Edits to an antibody Fv against a DUF2783 domain-containing protein

The target was a DUF2783 domain-containing protein from Alphaproteobacteria.

Target sequence: MTLRLDPNLADPDGFYAAIVRANDGLSEDQSQNFALRLVFLLANQISDAAVLEACVAEAAKPYTGASPQ

Starting Fv, with heavy (HC) and light (LC) chains each numbered sequentially: VH: QVQLQQSGPRLVRPSQTLSLTCAISGDSIGSKFSTLSWIRQSPSRGLEWLGRTFVKFFQYDDYAVSVKSRITVNPDTSRNQFTLQLNSVTPEDTALYYCARVEYPKTKKERKFHYWGQGTLVTVSS VL: QSALTQPASVSGSPGQSITISCTGTSSDIGLFDYVSWYQQHPDKAPKVLLYEVSKRPSGVSSRFSGSKSGNTASLTISGLQAEDQADYHCSSNAIGGQIVFGGGTKLTVL

Predicted complex (target, then binder):
């Protein structure tokens, strides 16, 4: 329904640490591919199209408007 | 030789916004997977965690329940610093404020690095 | 009202071992292994002695060790020295990522 924006992870430290370890030895391109793969794995757990579209829109907000240069 | 250097006002009036800055030297703020935190200390409450943000790739802000309606922690990559903003202060916000950075290692065999600022005593009074 | 309970004070003589306890609930200390210990000398910032229950940062003496059983974590200082006289704080990352501190323990070296 409503997009949850406030913290909701039970173990943010553990998840962050796992992402950090997974990036060991990755190039920039590999890290980007890892991130997109992770996004789709997580999105598959959500599945609701309206929620996923709201997440994409929210993620894009800092980049909406002018490029800083 | 990473160091955290704090700055900001030592006296703030009730109802105003307390703003503190933590400048990082010896490394860039976004170069490592890390958290950036604010902690305060008073005789009545001891050490009290206020909030943190997880940096590099994304920003995830986690604030203490007691202050989450009034607090913001902002990293500023261009100035290599991060700030605490605490709105609507009262005399109960009088405390010694610390900033901290915790670096997360990429392997389990490596150790976390912990850095603390020197502390800033902030008094909230008329 | 600290979320974690520590004794207000402990004392020991040089060369002895002492233990400081830190007790909470399953949601703040028991479920995860995110206990940290800090040493604080007068007028100084806290210094991390241990994190994740028992891990020592670089430069911290092996005289400092930590453990956790159920909802109680322990800091042990072996071979007590005069410079160990300080305040000791515990913290834990609770469910949801909230970080909670104990009330602190004043260690006196006799």
């Amino acid at each position: 329904m409503t997009l949850r924006l406030d913290p909701n992870l039970a173990d943010p430290d553990g998840f962050y640490a796992a992402i950090v370890r997974a990036n060991d030895g990755l190039s920039e391109d590999q890290s980007q591919n890892f991130a997109l793969r992770l996004v789709f794995l997580l999105a598959n757990q959500i599945s609701d199209a309206a929620v996923l579209e709201a997440c994409v829109a929210e993620a894009a907000k800092p980049y909406t408007g002018a490029s800083p240069q | 030789q990473v160091q955290l250097q704090q700055s900001g006002p030592r006296l703030v009036r009730p109802s105003q916004t307390l703003s503190l800055t933590c400048a990082i030297s010896g490394d860039s703020i976004g170069s490592k997977f890390s958290t950036l935190s604010w902690i305060r200390q008073s005789p009545s409450r001891g050490l009290e965690w206020l909030g943190r943000t997880f940096v590099k790739f994304f920003q995830y802000d986690d604030y203490a329940v007691s202050v989450k309606s009034r607090i913001t922690v902002n990293p500023d990559t261009s100035r290599n610093q991060f700030t605490l903003q605490l709105n609507s202060v009262t005399p109960e916000d009088t405390a010694l404020y610390y900033c901290a950075r915790v670096e997360y290692p990429k392997t389990k065999k490596e150790r976390k690095f912990h850095y603390w600022g020197q502390g800033t005593l902030v008094t909230v009074s008329s | 009202q600290s979320a974690l309970t520590q004794p207000a004070s402990v004392s020991g003589s040089p060369g002895q071992s002492i233990t400081i306890s830190c007790t909470g609930t399953s949601s703040d200390i028991g479920l995860f292994d995110y206990v940290s210990w800090y040493q604080q000398h007068p007028d100084k910032a806290p210094k991390v002695l241990l994190y994740e229950v028992s891990k020592r940062p670089s430069g911290v003496s092996s005289r400092f060790s930590g453990s956790k059983s159920g909802n109680t974590a322990s800091l042990t200082i072996s071979g007590l020295q005069a410079e160990d006289q300080a305040d000791y704080h515990c913290s834990s990352n609770a469910i949801g990522g909230q970080i909670v501190f104990g009330g602190g323990t004043k260690l006196t070296v006799l």

All structures and changes in binding described here were predicted by computation, and none was measured.

1. What HC R52->T + LC I95->F did, in essence, was sharply reduce predicted binding relative to the starting Fv, which remained the template. HC R52, in CDR-H2, had formed a salt bridge with target D13, whereas LC I95, in CDR-L3, had only grazed target A10. The mutant could not be placed reliably on the target. Short, neutral threonine cannot replace that salt bridge, a plausible cause of the loss, although the edits were not tested separately.

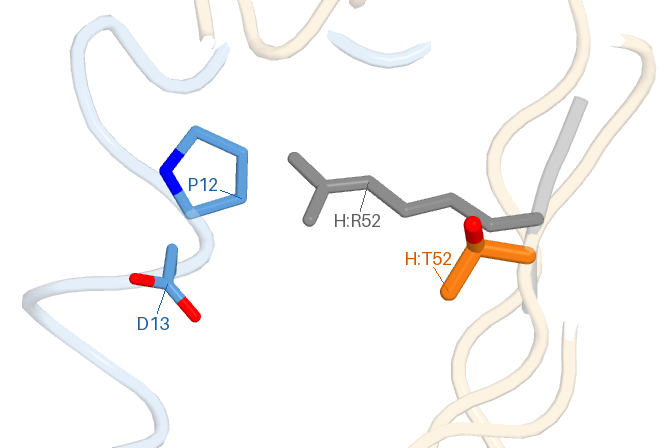
HC R52->T beside target P12 and D13, with the old side chain in gray, the new one in orange and target residues in blue. Each close-up shows one of several predicted models, with close polar atoms joined by dashes; the discussion ignores those that don't recur across predictions.

2. For the binder carrying HC R52->Y + LC F32->M, predicted association with the target was strongly disfavored relative to the template, and no dependable binding mode emerged. Tyrosine is large and polar but offers no positive charge to target D13. Methionine also removed the CDR-L1 ring that had rested against target D11. The result again suggested a need for the HC R52 salt bridge.

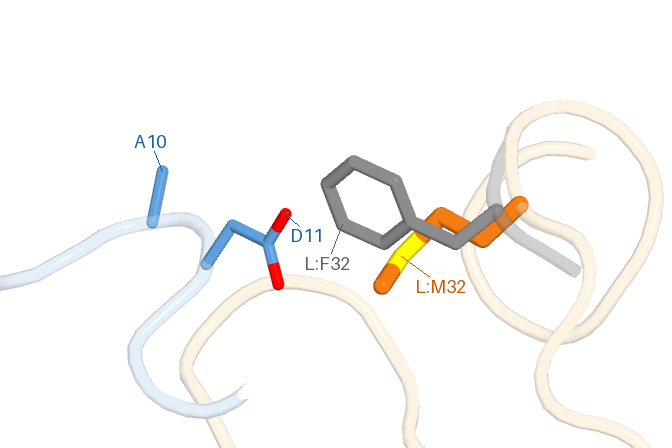
LC F32->M near target A10 and D11, with the mutant superimposed on the template's pose.

3. Following HC F33->Q + HC D61->E + HC Y104->T, the complex was predicted to be far less stable, and its geometry was uncertain. HC F33, in CDR-H1, had covered target Y16, V20 and N23. HC Y104, in CDR-H3, had lain against target Y16, A17 and V20 and hydrogen-bonded to target D13. Stripping both rings from this largely hydrophobic helix face probably mattered more than lengthening HC D61, a CDR-H2 residue that scarcely reached target P7.

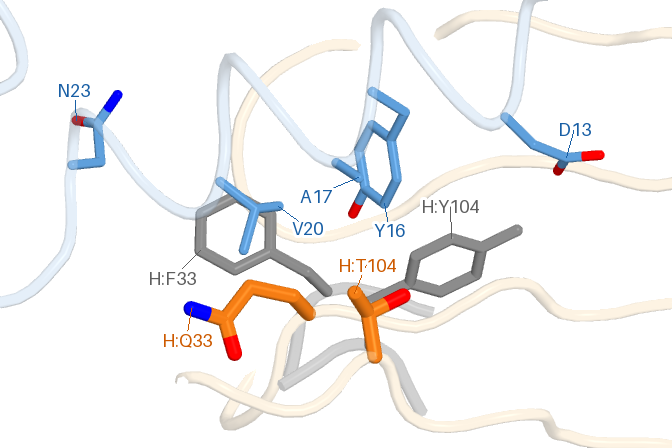
HC Y104->T and HC F33->Q with target D13, Y16, A17, V20 and N23.

4. HC S34->Y + HC V55->M + HC Y60->Q probably made little difference to binding, as modelled, and the template was kept. HC positions 34 (CDR-H1) and 55 (CDR-H2) hydrogen-bonded to target Y16 through their backbones both before and after, which may explain their tolerance of larger side chains. HC Y60, in CDR-H2, had packed against target P7 and L9 and bonded to the backbone of target N8 and L9, but glutamine merely brushed P7. New packing between LC I95 and target A10 may have offset this.

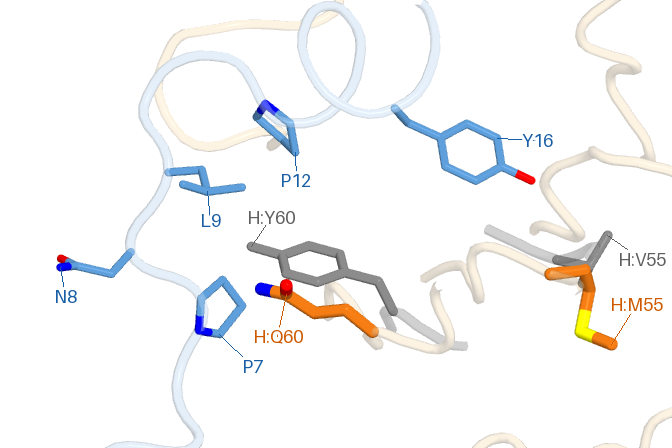
HC Y60->Q and HC V55->M with target P7, N8, L9, P12 and Y16.

5. HC S34->D + HC Y104->R + LC F32->E had as its predicted consequence a large loss in complex formation. No trustworthy structure was obtained, so only the old contacts offered an explanation. Glutamate at LC 32 would have faced the like charge of target D11, and arginine at HC 104 would have brought a charge onto nonpolar target A17 and V20. Aspartate at HC 34 added another charge near target Y16. Any of these could have contributed.

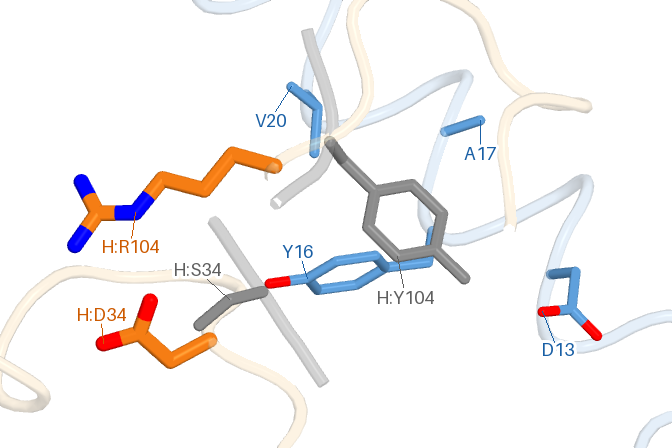
HC Y104->R and HC S34->D near target D13, Y16, A17 and V20, overlaid on the template's pose.

6. With HC F54->D + LC I95->V + LC G96->L, the binder was predicted to hold the target much less firmly and found no well-defined orientation. HC F54, in CDR-H2, had contacted target P12, D13 and Y16, so aspartate likely traded aromatic packing for repulsion from D13. In CDR-L3, LC I95 had made little contact, and LC G96 had shared a backbone-to-backbone hydrogen bond with target A10. Their part in the loss was unresolved.

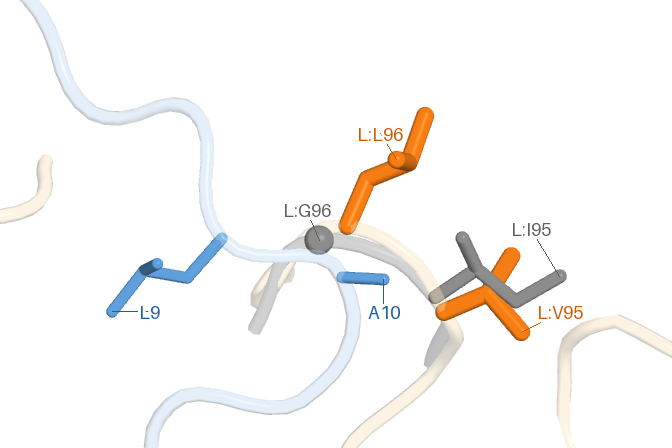
LC G96->L and LC I95->V near target L9 and A10, overlaid on the template's pose.

7. What HC S34->I + LC Y34->K + LC G97->N did was greatly weaken predicted binding, leaving no credible model of the complex. LC Y34, in CDR-L1, had packed against target D11 and D13 and hydrogen-bonded to D11 and to the backbone of target G14. Lysine might seem suited to this acidic patch, but its flexible chain probably could not reproduce that arrangement. The other edits added bulk, at HC 34 near target Y16 and at LC 97, which had skimmed target A10 and P12.

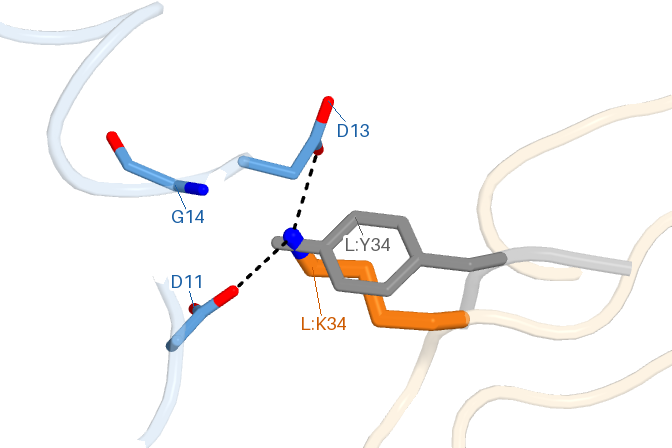
LC Y34->K with target D11, D13 and G14.

8. For the binder carrying HC F33->I + HC F58->W + LC Y34->V, computed association was heavily disfavored relative to the template, and new contacts could not be assigned. Valine at LC 34 had no hydroxyl to offer target D11 or G14, a likely liability. The HC edits preserved hydrophobic character but reshaped two side chains lying against target Y16, one in CDR-H1 and one in CDR-H2, and may have added to the loss.

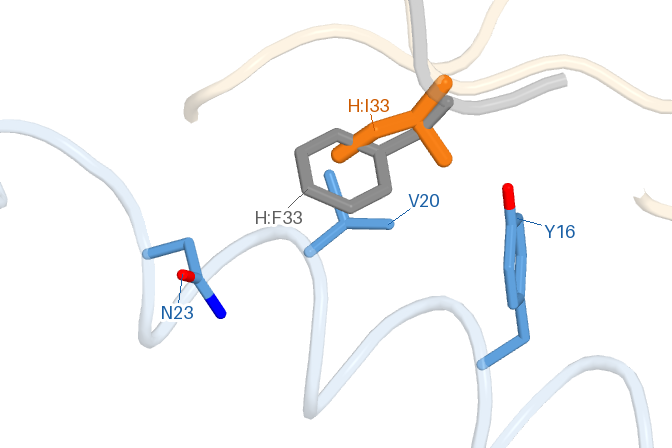
HC F33->I near target Y16, V20 and N23, overlaid on the template's pose.

9. Following HC F33->D + LC Y34->F + LC G96->Q, the modelled complex was much less stable and had no reliable arrangement. Phenylalanine kept the ring at LC 34 but lacked its hydrogen-bonding hydroxyl. This was consistent with a need for tyrosine without proving it, since aspartate at HC 33 also put a charge against target Y16 and V20, and LC 96 gained a polar side chain near target A10.

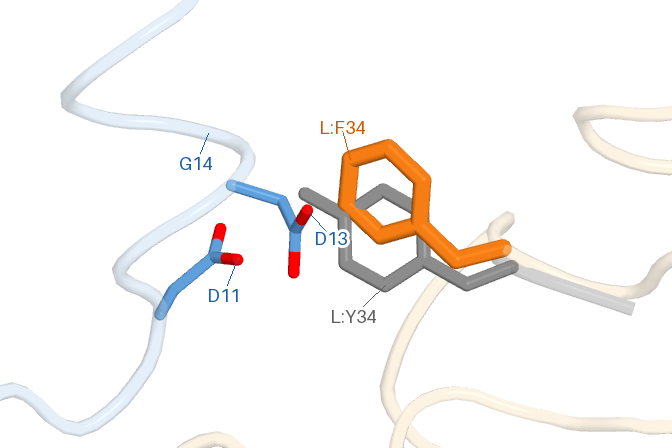
LC Y34->F with target D11, D13 and G14.

10. HC Y104->M + LC G96->F + LC G97->L was predicted to impair binding severely. Methionine removed the ring and hydroxyl that HC Y104 had presented to the target helix. Replacing both adjacent glycines may also have strained CDR-L3 or crowded target A10 and P12. Without a convincing structure, these explanations could not be distinguished.

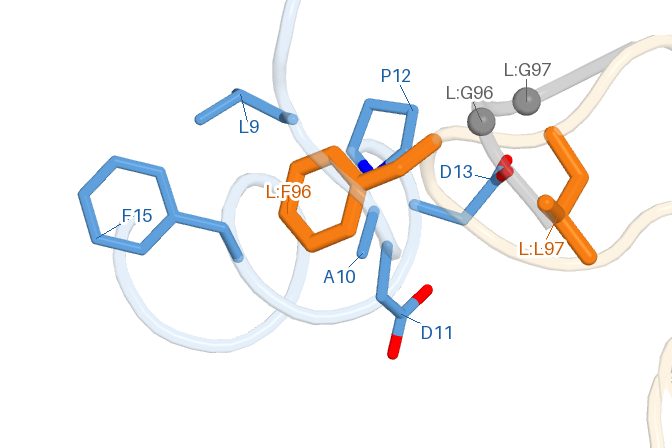
LC G96->F and LC G97->L near target L9 to D13 and F15, overlaid on the template's pose.

11. HC K108->D + LC F32->V had no appreciable consequence for predicted complex formation, and the starting Fv remained the template. HC K108, in CDR-H3, had packed against target R21 despite their like charges. The shorter aspartate hardly reached R21 and formed no salt bridge, so relief of repulsion may have been balanced by lost packing. Valine at LC 32 made no persistent contact, suggesting that the ring against target D11 was dispensable.

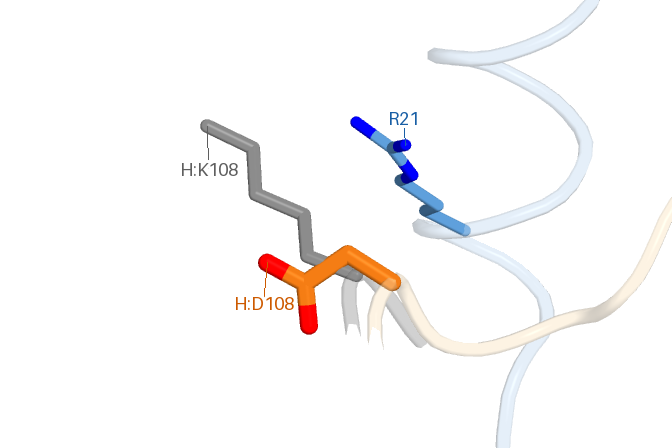
HC K108->D with target R21.

12. With HC T107->S + LC G96->Y, the binder was predicted to hold the target more firmly, and this mutant became the template. Tyrosine at LC 96 kept the backbone hydrogen bond to target A10 and added packing along target N8, L9 and A10. HC 107, in CDR-H3, only grazed target D24 before and after, so the ring covering the target loop seemed the likelier contributor, though it was not isolated. Elsewhere, HC F58 gained contact with target I19, and LC I95 with target A10. HC Y104 lost its hydrogen bond to target D13, and the charge of HC K108 no longer lay close to target R21.

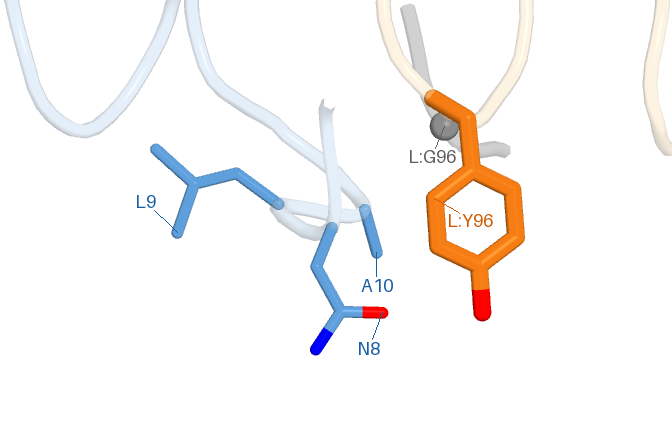
LC G96->Y with target N8, L9 and A10.

13. What HC F54->P + LC F32->Y did was cut predicted binding far below that of the new template, with no clear docking geometry. Proline removed the HC F54 ring from target Y16 and may have distorted CDR-H2. The LC edit only added a hydroxyl to the ring beside target D11. Together with mutant 6, this pointed to HC 54, although an effect of the hydroxyl could not be excluded.

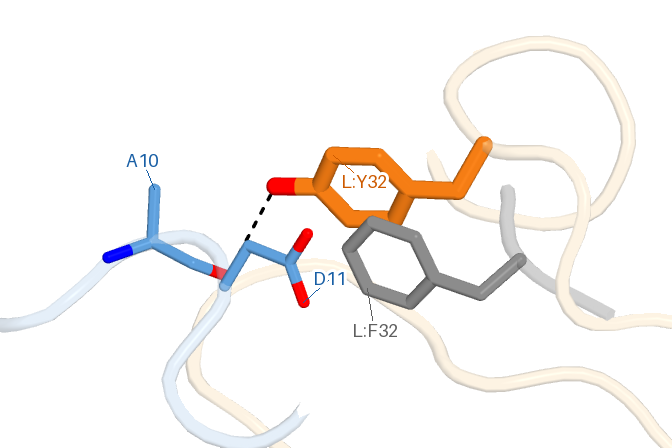
LC F32->Y with target A10 and D11.

14. For the binder carrying HC Y104->H + LC F32->P, predicted association was on par with the template, which was retained. Histidine lay against target Y16 and V20 as tyrosine had, suggesting that another flat ring could serve on this helix. Proline at LC 32 gave up the contact with target D11 at no evident cost, like valine in mutant 11.

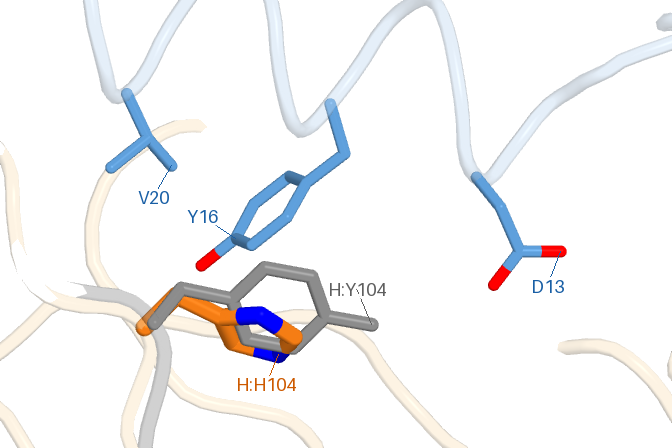
HC Y104->H with target D13, Y16 and V20.

15. Following HC F57->L + HC D61->W + HC Y104->W, the complex was computed to be more stable, and all three edits entered the template. Tryptophan at HC 104 extended the packing from target Y16 and V20 to include D13 and A17. In CDR-H2, HC F57 had contacted target I19 and HC D61 had brushed target P7, but neither replacement made a lasting contact. The broader ring at HC 104 was therefore a plausible, though unproven, source of the gain, which came even as the charge of HC K108 returned close to target R21.

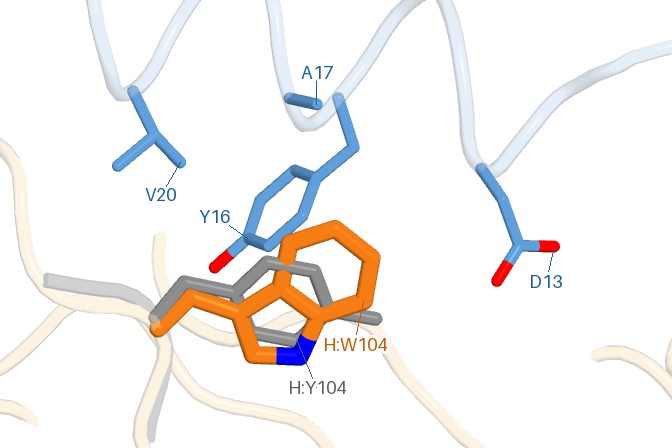
HC Y104->W with target D13, Y16, A17 and V20.

16. HC F33->P + HC S34->A was predicted to improve binding, and both edits were carried forward. Proline retained contact with target Y16 and V20 but not N23, and alanine preserved the backbone hydrogen bond to Y16. HC L57 now packed against target V20 and N23, and the backbone of HC K56 bonded to target Y16. Contacts of HC F54 with target P12 and of HC W104 with target V20 were lost, as was the close approach of charges between HC K108 and target R21. A more compact CDR-H1 may have let CDR-H2 settle against the helix.

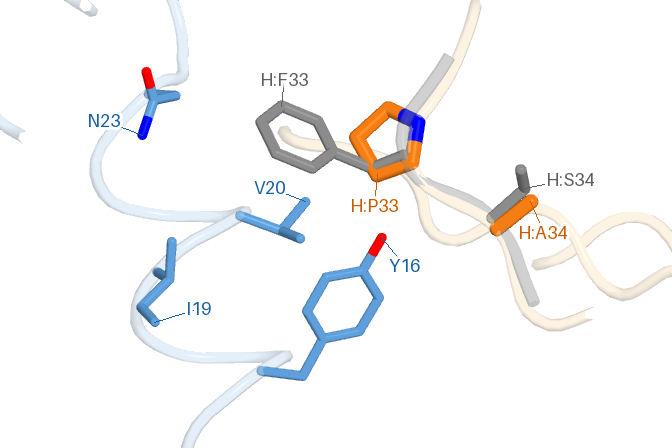
HC F33->P and HC S34->A with target Y16, I19, V20 and N23.

Mutant 16 was the best design overall, with a confidently modelled interface and far better predicted binding than the starting Fv. It carried HC F33->P + HC S34->A + HC F57->L + HC D61->W + HC Y104->W + HC T107->S + LC G96->Y.

Final sequence: VH: QVQLQQSGPRLVRPSQTLSLTCAISGDSIGSKPATLSWIRQSPSRGLEWLGRTFVKLFQYWDYAVSVKSRITVNPDTSRNQFTLQLNSVTPEDTALYYCARVEWPKSKKERKFHYWGQGTLVTVSS VL: QSALTQPASVSGSPGQSITISCTGTSSDIGLFDYVSWYQQHPDKAPKVLLYEVSKRPSGVSSRFSGSKSGNTASLTISGLQAEDQADYHCSSNAIYGQIVFGGGTKLTVL

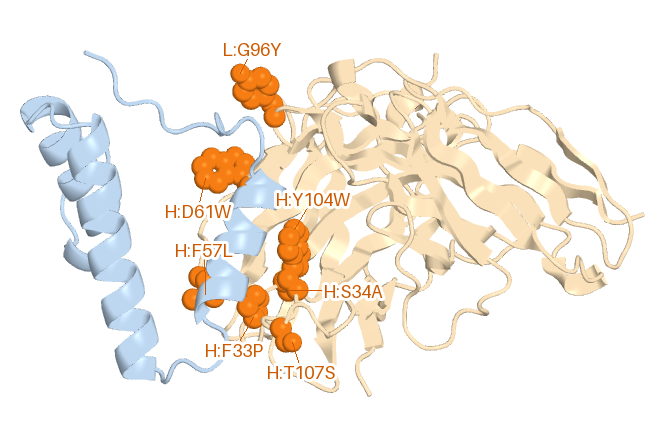
The whole final complex, with the target in pale blue, the binder in pale orange and side chains that differ from the start as orange spheres.

At the acidic patch formed by target D11 and D13, the predictions favored specific polar partners: arginine at HC 52 for a salt bridge and tyrosine at LC 34 for packing and hydrogen bonds, supported by the unedited LC N93. Every mutant that replaced HC R52 or LC Y34 fared far worse, although each also carried other edits.

On the helix around target Y16 and V20, they favored rings and nonpolar side chains: phenylalanine at HC 54 and 58, and an aromatic residue at HC 104, where the best design had tryptophan. Proline at HC 33 and leucine at HC 57 completed the cover, while the backbones of HC 34, 55 and 56 bonded to target Y16. Along the loop from target P7 to A10, they favored tyrosine at LC 96 with its backbone hydrogen bond intact. HC Y60 and W61 also lay against this loop in the final model, although HC Y60, like LC F32 and HC K108, had proved replaceable in some combinations.

The predictions argued against charged residues on the nonpolar helix face, non-aromatic residues at HC 54 or 104, and replacement of LC G97. Because edits always came in combination, these preferences remained inferences.